The target is fumarase D from Salmonella typhi.

Target sequence: MTKPTKDDELYREMCRVVGKVVLEMRDLGQEPKYIVIAGVLRTALANQRIQRSALEKQAMETVINALARS

Starting minibinder: NNSALVERVLPKMLTPEAKKIIDKYAKKDPKVFKELLDIIADAKSSEEGARLLHDTAMKNGDMADEKFMIIMFTLLEKVFEAAAAEAGGGAAHQ

Computed backbone of the complex, before any changes:
């Protein structure tokens, strides 16, 4: 079994981060629009009360940047 | 401004789960809740509104709950969608 690369770990974490928000939006009955996801992640990333790993922070930043270009 | 749209749109997006979250944070800090709704009503674009919601949440971290912010950012987008639809419809009528 091949070890996951750094890029594979980042991509999986990006999927986890987005998936969590999308499922929360579904539970609230809200449509998963890109701009909403980006705004939620940007605000959560800035929240100093939430402890996050470096990988999670990088994943959130990468998703935010990708969605802003859309 | 879009305060009438906020009053019209917000009830339409309240599933039981969303209403529970709204009620919680409206009670937790009614002043900040009103400020967030005013931002949505007064914003000149969805981009400006999103920036101001973010900035206000950063100043008021107790109100920056992820589910609550999902609702606030969604409300902003729905208000601007409704405003665009009314502007397009209004132009077609006149």
């Amino acid at each position: 079994m091949t070890k996951p690369t750094k890029d594979d770990e980042l991509y999986r974490e990006m999927c986890r981060v987005v998936g969590k928000v999308v499922l929360e939006m579904r539970d609230l009955g809200q449509e998963p629009k890109y701009i909403v996801i980006a705004g939620v992640l940007r605000t959560a990333l800035a929240n100093q009360r939430i402890q996050r790993s470096a990988l999670e922070k990088q994943a959130m930043e990468t998703v935010i940047n990708a969605l802003a270009r859309s | 401004n879009n305060s009438a749209l906020v009053e019209r749109v917000l009830p339409k997006m309240l599933t039981p789960e969303a209403k529970k979250i709204i009620d919680k944070y409206a009670k937790k800090d009614p002043k900040v809740f009103k400020e967030l709704l005013d931002i949505i009503a007064d914003a000149k674009s969805s981009e400006e509104g999103a920036r101001l919601l973010h900035d206000t949440a950063m100043k008021n971290g107790d109100m920056a709950d992820e589910k609550f912010m999902i609702i606030m950012f969604t409300l902003l987008e729905k208000v601007f969608e409704a405003a665009a639809a009314e502007a397009g419809g209004g132009a077609a009528h006149q």

All structures and outcomes here are computed predictions, not laboratory measurements.

## Trial 1: E17N, E66P

Does the binder's E17N/E66P variant bind more tightly than the starting design?

Prediction: Yes, it binds more tightly. In helix 2, N17 stays against target L28 and adds a hydrogen bond to the backbone of target D27. In helix 5, P66 gives up a salt bridge to target K20 but removes a negative charge beside target E24. Either mutation could explain the gain. This variant becomes the template, the best design so far, on which later trials build until another beats it.

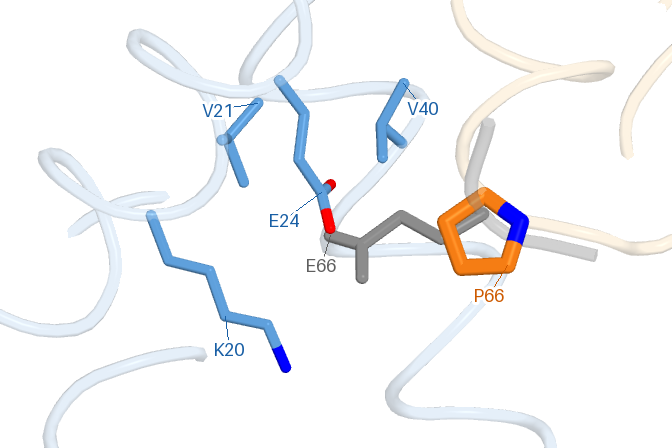
E66P near target K20, V21, E24 and V40, with the old side chain gray, the new one orange and target residues blue. Dashes in these pictures mark polar contacts in a single prediction; the text goes by what most predictions agree on, which may be fewer bonds.

## Trial 2: K12S, I21V, S46P

Would K12S, I21V and S46P help or hurt the interaction?

Prediction: Neither, really. Binder positions 12 and 46, in helices 1 and 4, make no lasting target contact before or after. Position 21 in helix 2 only grazes target L28 with either side chain. The template stays.

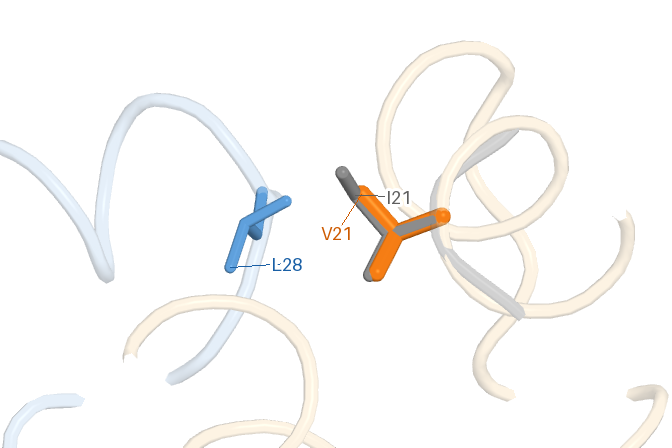
I21V beside target L28.

## Trial 3: M58V, I70L

Is it true that M58V and I70L would leave binding unaffected?

Prediction: No, binding would drop. In helix 4, the shorter V58 nearly loses methionine's contact with target A46. In helix 5, L70 keeps isoleucine's neighbours, including target M25, L28 and V40, though its different branching may fit them less well. Neither mutation is kept.

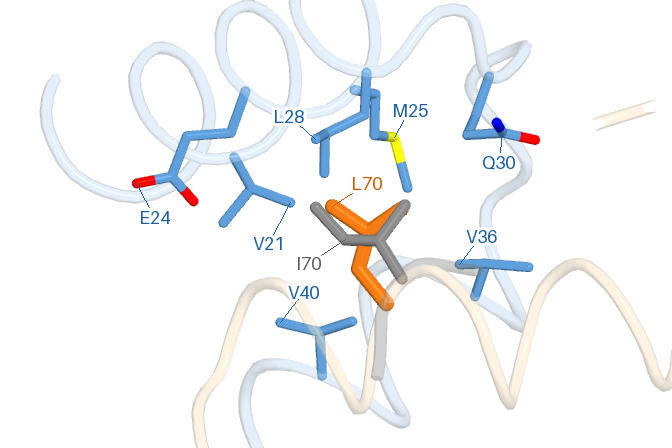
I70L among target E24, M25, L28, Q30 and V40.

## Trial 4: M13N, T15V

Does binding rise after M13N and T15V?

Prediction: No, it falls sharply. In helix 1, N13 loses the backbone hydrogen bond to target Q30. In the following loop, V15 rests against target L28 and G29 but, lacking threonine's hydroxyl, no longer bonds to L28's backbone. These bonds may anchor this edge of the binder. The template stays.

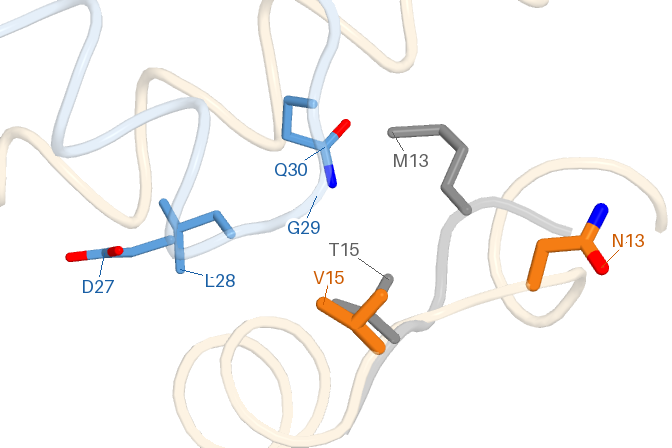
T15V and M13N near target D27, L28, G29 and Q30.

## Trial 5: A18M, T74L, E81N

Does the A18M/T74L/E81N variant bind more tightly than the template?

Prediction: No, binding is far weaker. In the template, A18 of helix 2 brushes target L28 and Q30, while in helix 5, T74 meets target Q30 and E81 pairs with target K33. The variant cannot be placed reliably on the target, so its contacts offer no explanation. It is set aside.

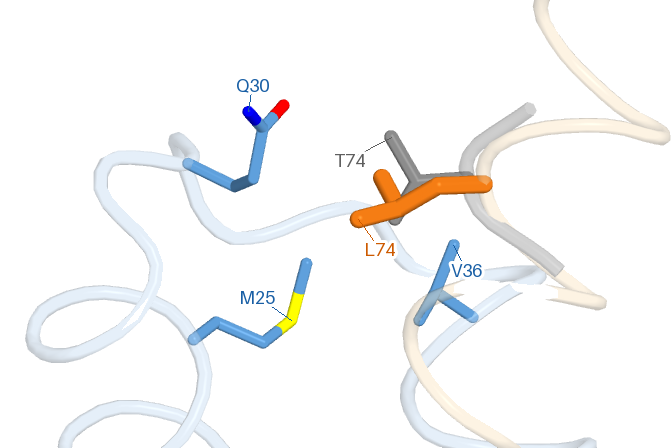
T74L with target M25, Q30 and V36.

## Trial 6: M13S, A18S, A57Y

Would M13S, A18S and A57Y help or hurt?

Prediction: Hurt. S13 keeps the backbone bond to target Q30, S18 adds hydrogen bonds to target L28 and Q30, and Y57 in helix 4 leans on target T43. These contacts do not explain the decline, though binder N17 and I71 both lose their packing against target L28. The template stays.

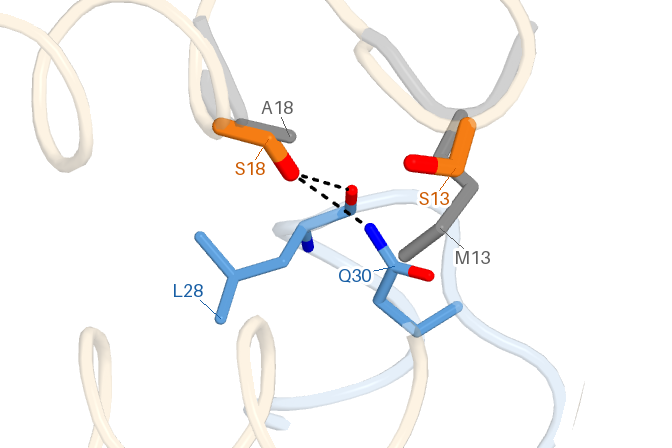
A18S and M13S beside target L28 and Q30.

## Trial 7: A50H, A57F, P66E

Is it true that A50H, A57F and P66E would leave binding unaffected?

Prediction: No, binding would rise. In helix 4, H50 reaches target I35 and F57 lies against target T43, where the alanines offered little or nothing. Restoring E66 brings back both the salt bridge to target K20 and the like charge near target E24. Fuller packing along helix 4 plausibly helps, although no mutation is tested alone. All three enter the template.

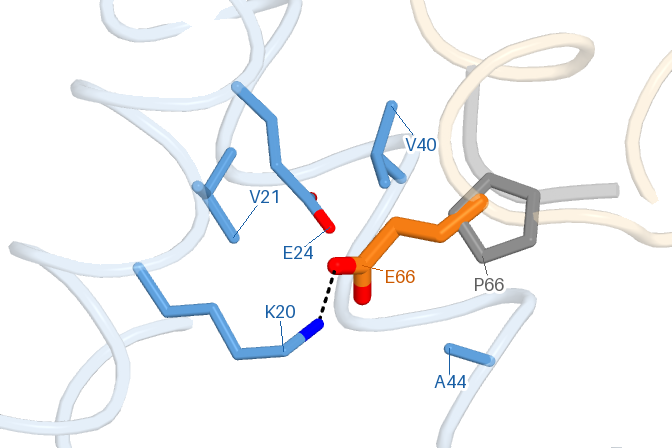
P66E near target K20, E24, V40 and A44.

## Trial 8: D42N, F73M, E77L

Does binding rise after D42N, F73M and E77L?

Prediction: No, it stays flat. Binder position 42 in helix 3 remains out of steady contact. In helix 5, M73 covers target G39 and V40 as phenylalanine does, and L77 keeps target I35 and V36 while adding K33. Binder E81 loses its salt bridge without net cost. The template stays.

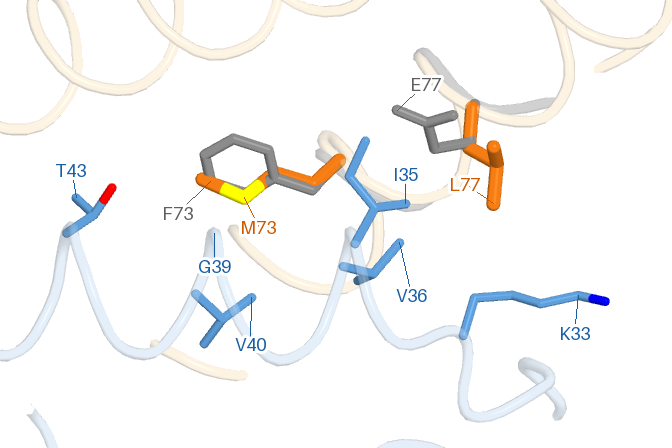
F73M and E77L near target K33, I35, V36, G39 and V40.

## Trial 9: G61P, I71L, K78R

Does the G61P/I71L/K78R variant bind more tightly than the template?

Prediction: Yes, slightly. Loop residue P61 settles against target R49, and neighbouring binder D62 gains a salt bridge to that arginine, perhaps because proline steadies the loop. In helix 5, L71 touches target Q30 as well as L28, while R78 remains as peripheral as lysine. All three are carried forward.

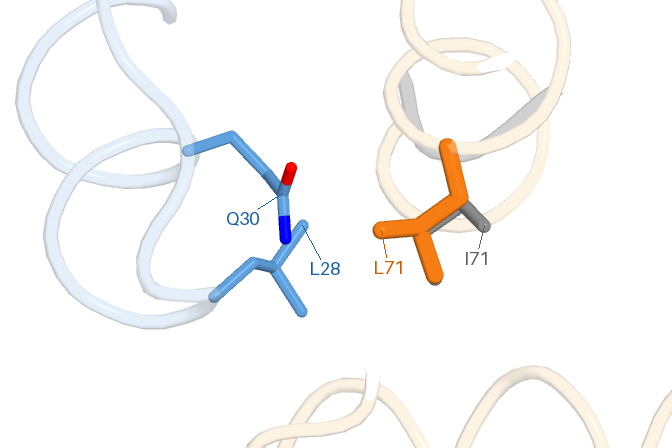
I71L beside target L28 and Q30.

## Trial 10: T15L, H54N, T74L

Would T15L, H54N and T74L help or hurt?

Prediction: Hurt. L15 loses the hydrogen bond to target L28's backbone and touches target G29 instead. In helix 4, N54 still bonds to target T43 but lacks the ring that lay against target R42 and T43. L74 adds contact with target K33 and V36, yet the losses seem to outweigh any benefit. The template stays.

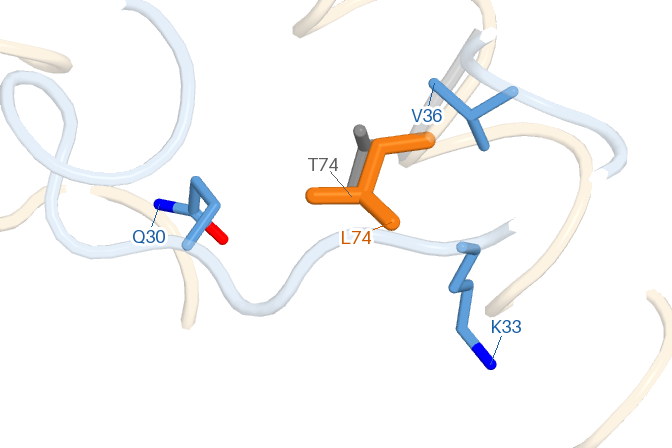
T74L near target Q30, K33 and V36.

## Trial 11: E66P, F73M, A82E

Is it true that E66P, F73M and A82E would leave binding unaffected?

Prediction: Yes, essentially unaffected. All three sit in helix 5. P66 removes both the attraction to target K20 and the repulsion from target E24, which may roughly cancel. M73 preserves phenylalanine's contacts, and position 82 never steadily engages the target. None is kept.

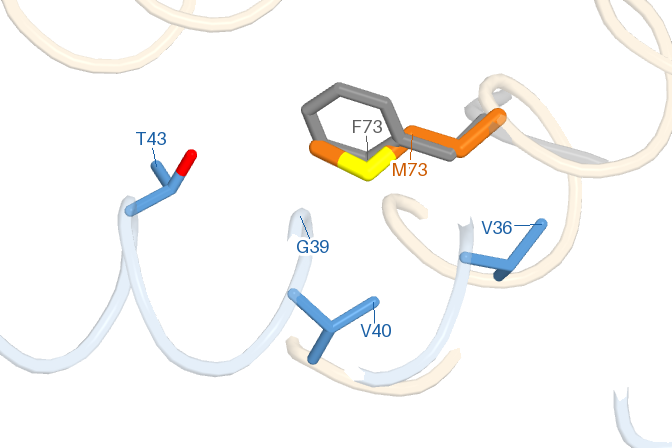
F73M near target V36, G39, V40 and T43.

## Trial 12: H54E, L71F

Does binding rise after H54E and L71F?

Prediction: No, it falls steeply. E54 gains a salt bridge to target R42 but loses its packing and hydrogen bond with target T43. F71 only skims target L28, and binder M13, T15 and N17 lose contacts with target Q30 or L28, suggesting that the bulky ring disturbs this patch. The template stays.

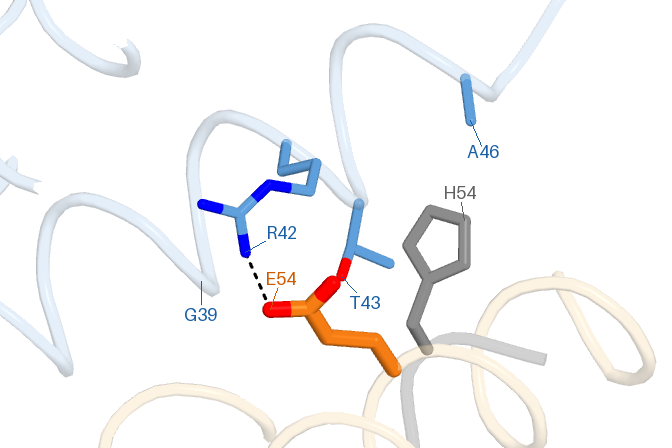
H54E near target G39, R42, T43 and A46.

## Trial 13: P61Q, F73Y, E77I

Does the P61Q/F73Y/E77I variant bind more tightly than the template?

Prediction: No, binding is essentially unchanged. Q61 adds a hydrogen bond to target R49, and Y73 adds one to target T43. However, binder D62 loses its salt bridge, and Y73 and I77 no longer lie against target V36. Gains and losses appear to balance, and the template stays.

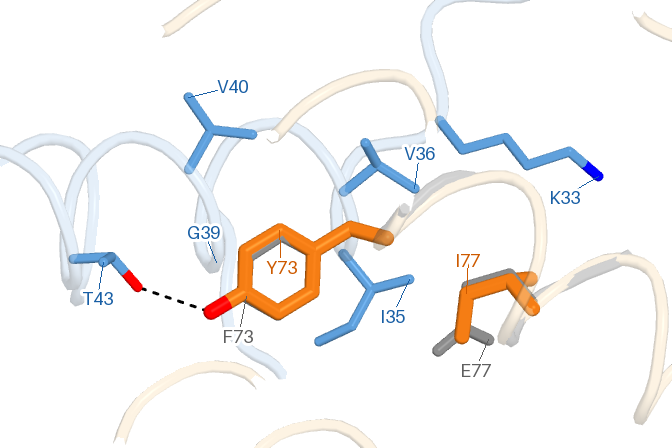
F73Y and E77I near target I35, V36, G39, V40 and T43.

## Trial 14: N17Y, K67T, E81W

Would N17Y, K67T and E81W help or hurt?

Prediction: Hurt. Y17 trades the bond to target D27's backbone for one to target E24, which T67 in helix 5 also bonds. W81 abandons the salt bridge to target K33, and binder E66 loses its own to target K20. The new bonds apparently cannot repay these combined losses. None is kept.

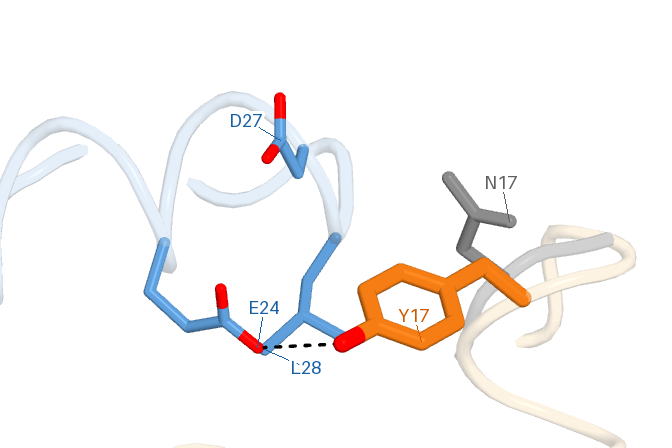
N17Y beside target E24, D27 and L28.

## Trial 15: F73Q, T74R

Is it true that F73Q and T74R would leave binding unaffected?

Prediction: No, binding would drop. Q73 keeps phenylalanine's neighbours and bonds to the backbone of target G39 and V40, but puts a polar group on a nonpolar patch. R74 pairs with target E31 yet approaches positively charged target K33, and binder M13 loses its hold on target Q30. Any of these drawbacks could contribute. The template stays.

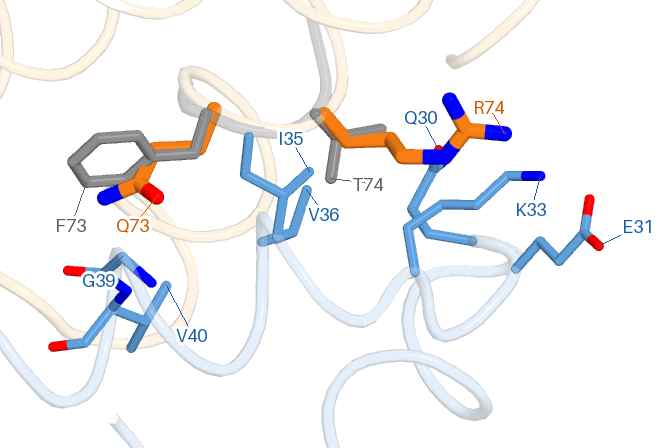
F73Q and T74R near target Q30, E31, K33, G39 and V40.

## Trial 16: M13N, E66Y

Does binding rise after M13N and E66Y?

Prediction: No, it falls. N13 again loses target Q30, and binder N17 lets go of target D27 and L28. Y66 exchanges the salt bridge to target K20 for contact with target V21 and A44. The resemblance to trial 4 implicates M13N without isolating it. The template stays.

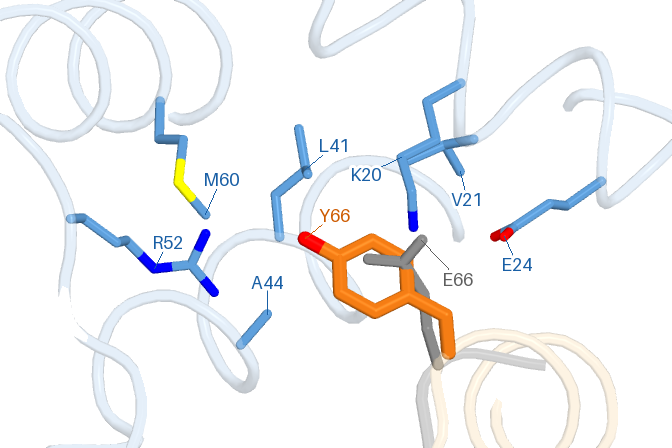
E66Y near target K20, V21, E24 and A44.

## What the predictions favor

The best design is the template from trial 9, carrying E17N, A50H, A57F, G61P, I71L and K78R. Its interface is confidently modelled, and it is predicted to bind far better than the start.

Final sequence: NNSALVERVLPKMLTPNAKKIIDKYAKKDPKVFKELLDIIADAKSSEEGHRLLHDTFMKNPDMADEKFMILMFTLLERVFEAAAAEAGGGAAHQ

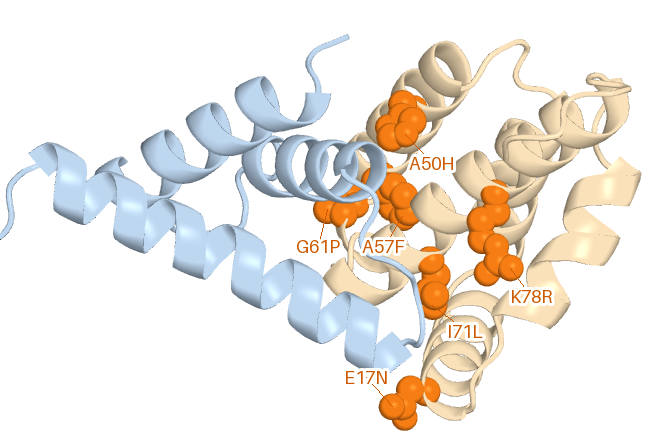
The final complex, with the target pale blue, the binder pale orange and side chains that differ from the start as orange spheres.

Because mutations come in groups, preferences at single positions are inferences. Around target D27, L28 and Q30, the predictions favor methionine at binder position 13, compact hydrogen-bonding residues at 15 and 17, aliphatic I70 and L71, and a small T74. Along the target helix from I35 to A46, they favor rings at binder positions 50, 54 and 57, a long M58, and a largely hydrophobic residue at 73, where methionine or tyrosine is tolerated. At the edges, binder P61 and D62 engage target R49 and binder E81 pairs with target K33, while positions 66 and 77 allow some variety.

The predictions disfavor replacing binder M13, T15, H54 or T74, since every variant that does so fares worse, and they suggest avoiding aromatic bulk at 71. An added salt bridge or hydrogen bond is no assurance of better predicted binding when contacts around target L28 and Q30 are lost.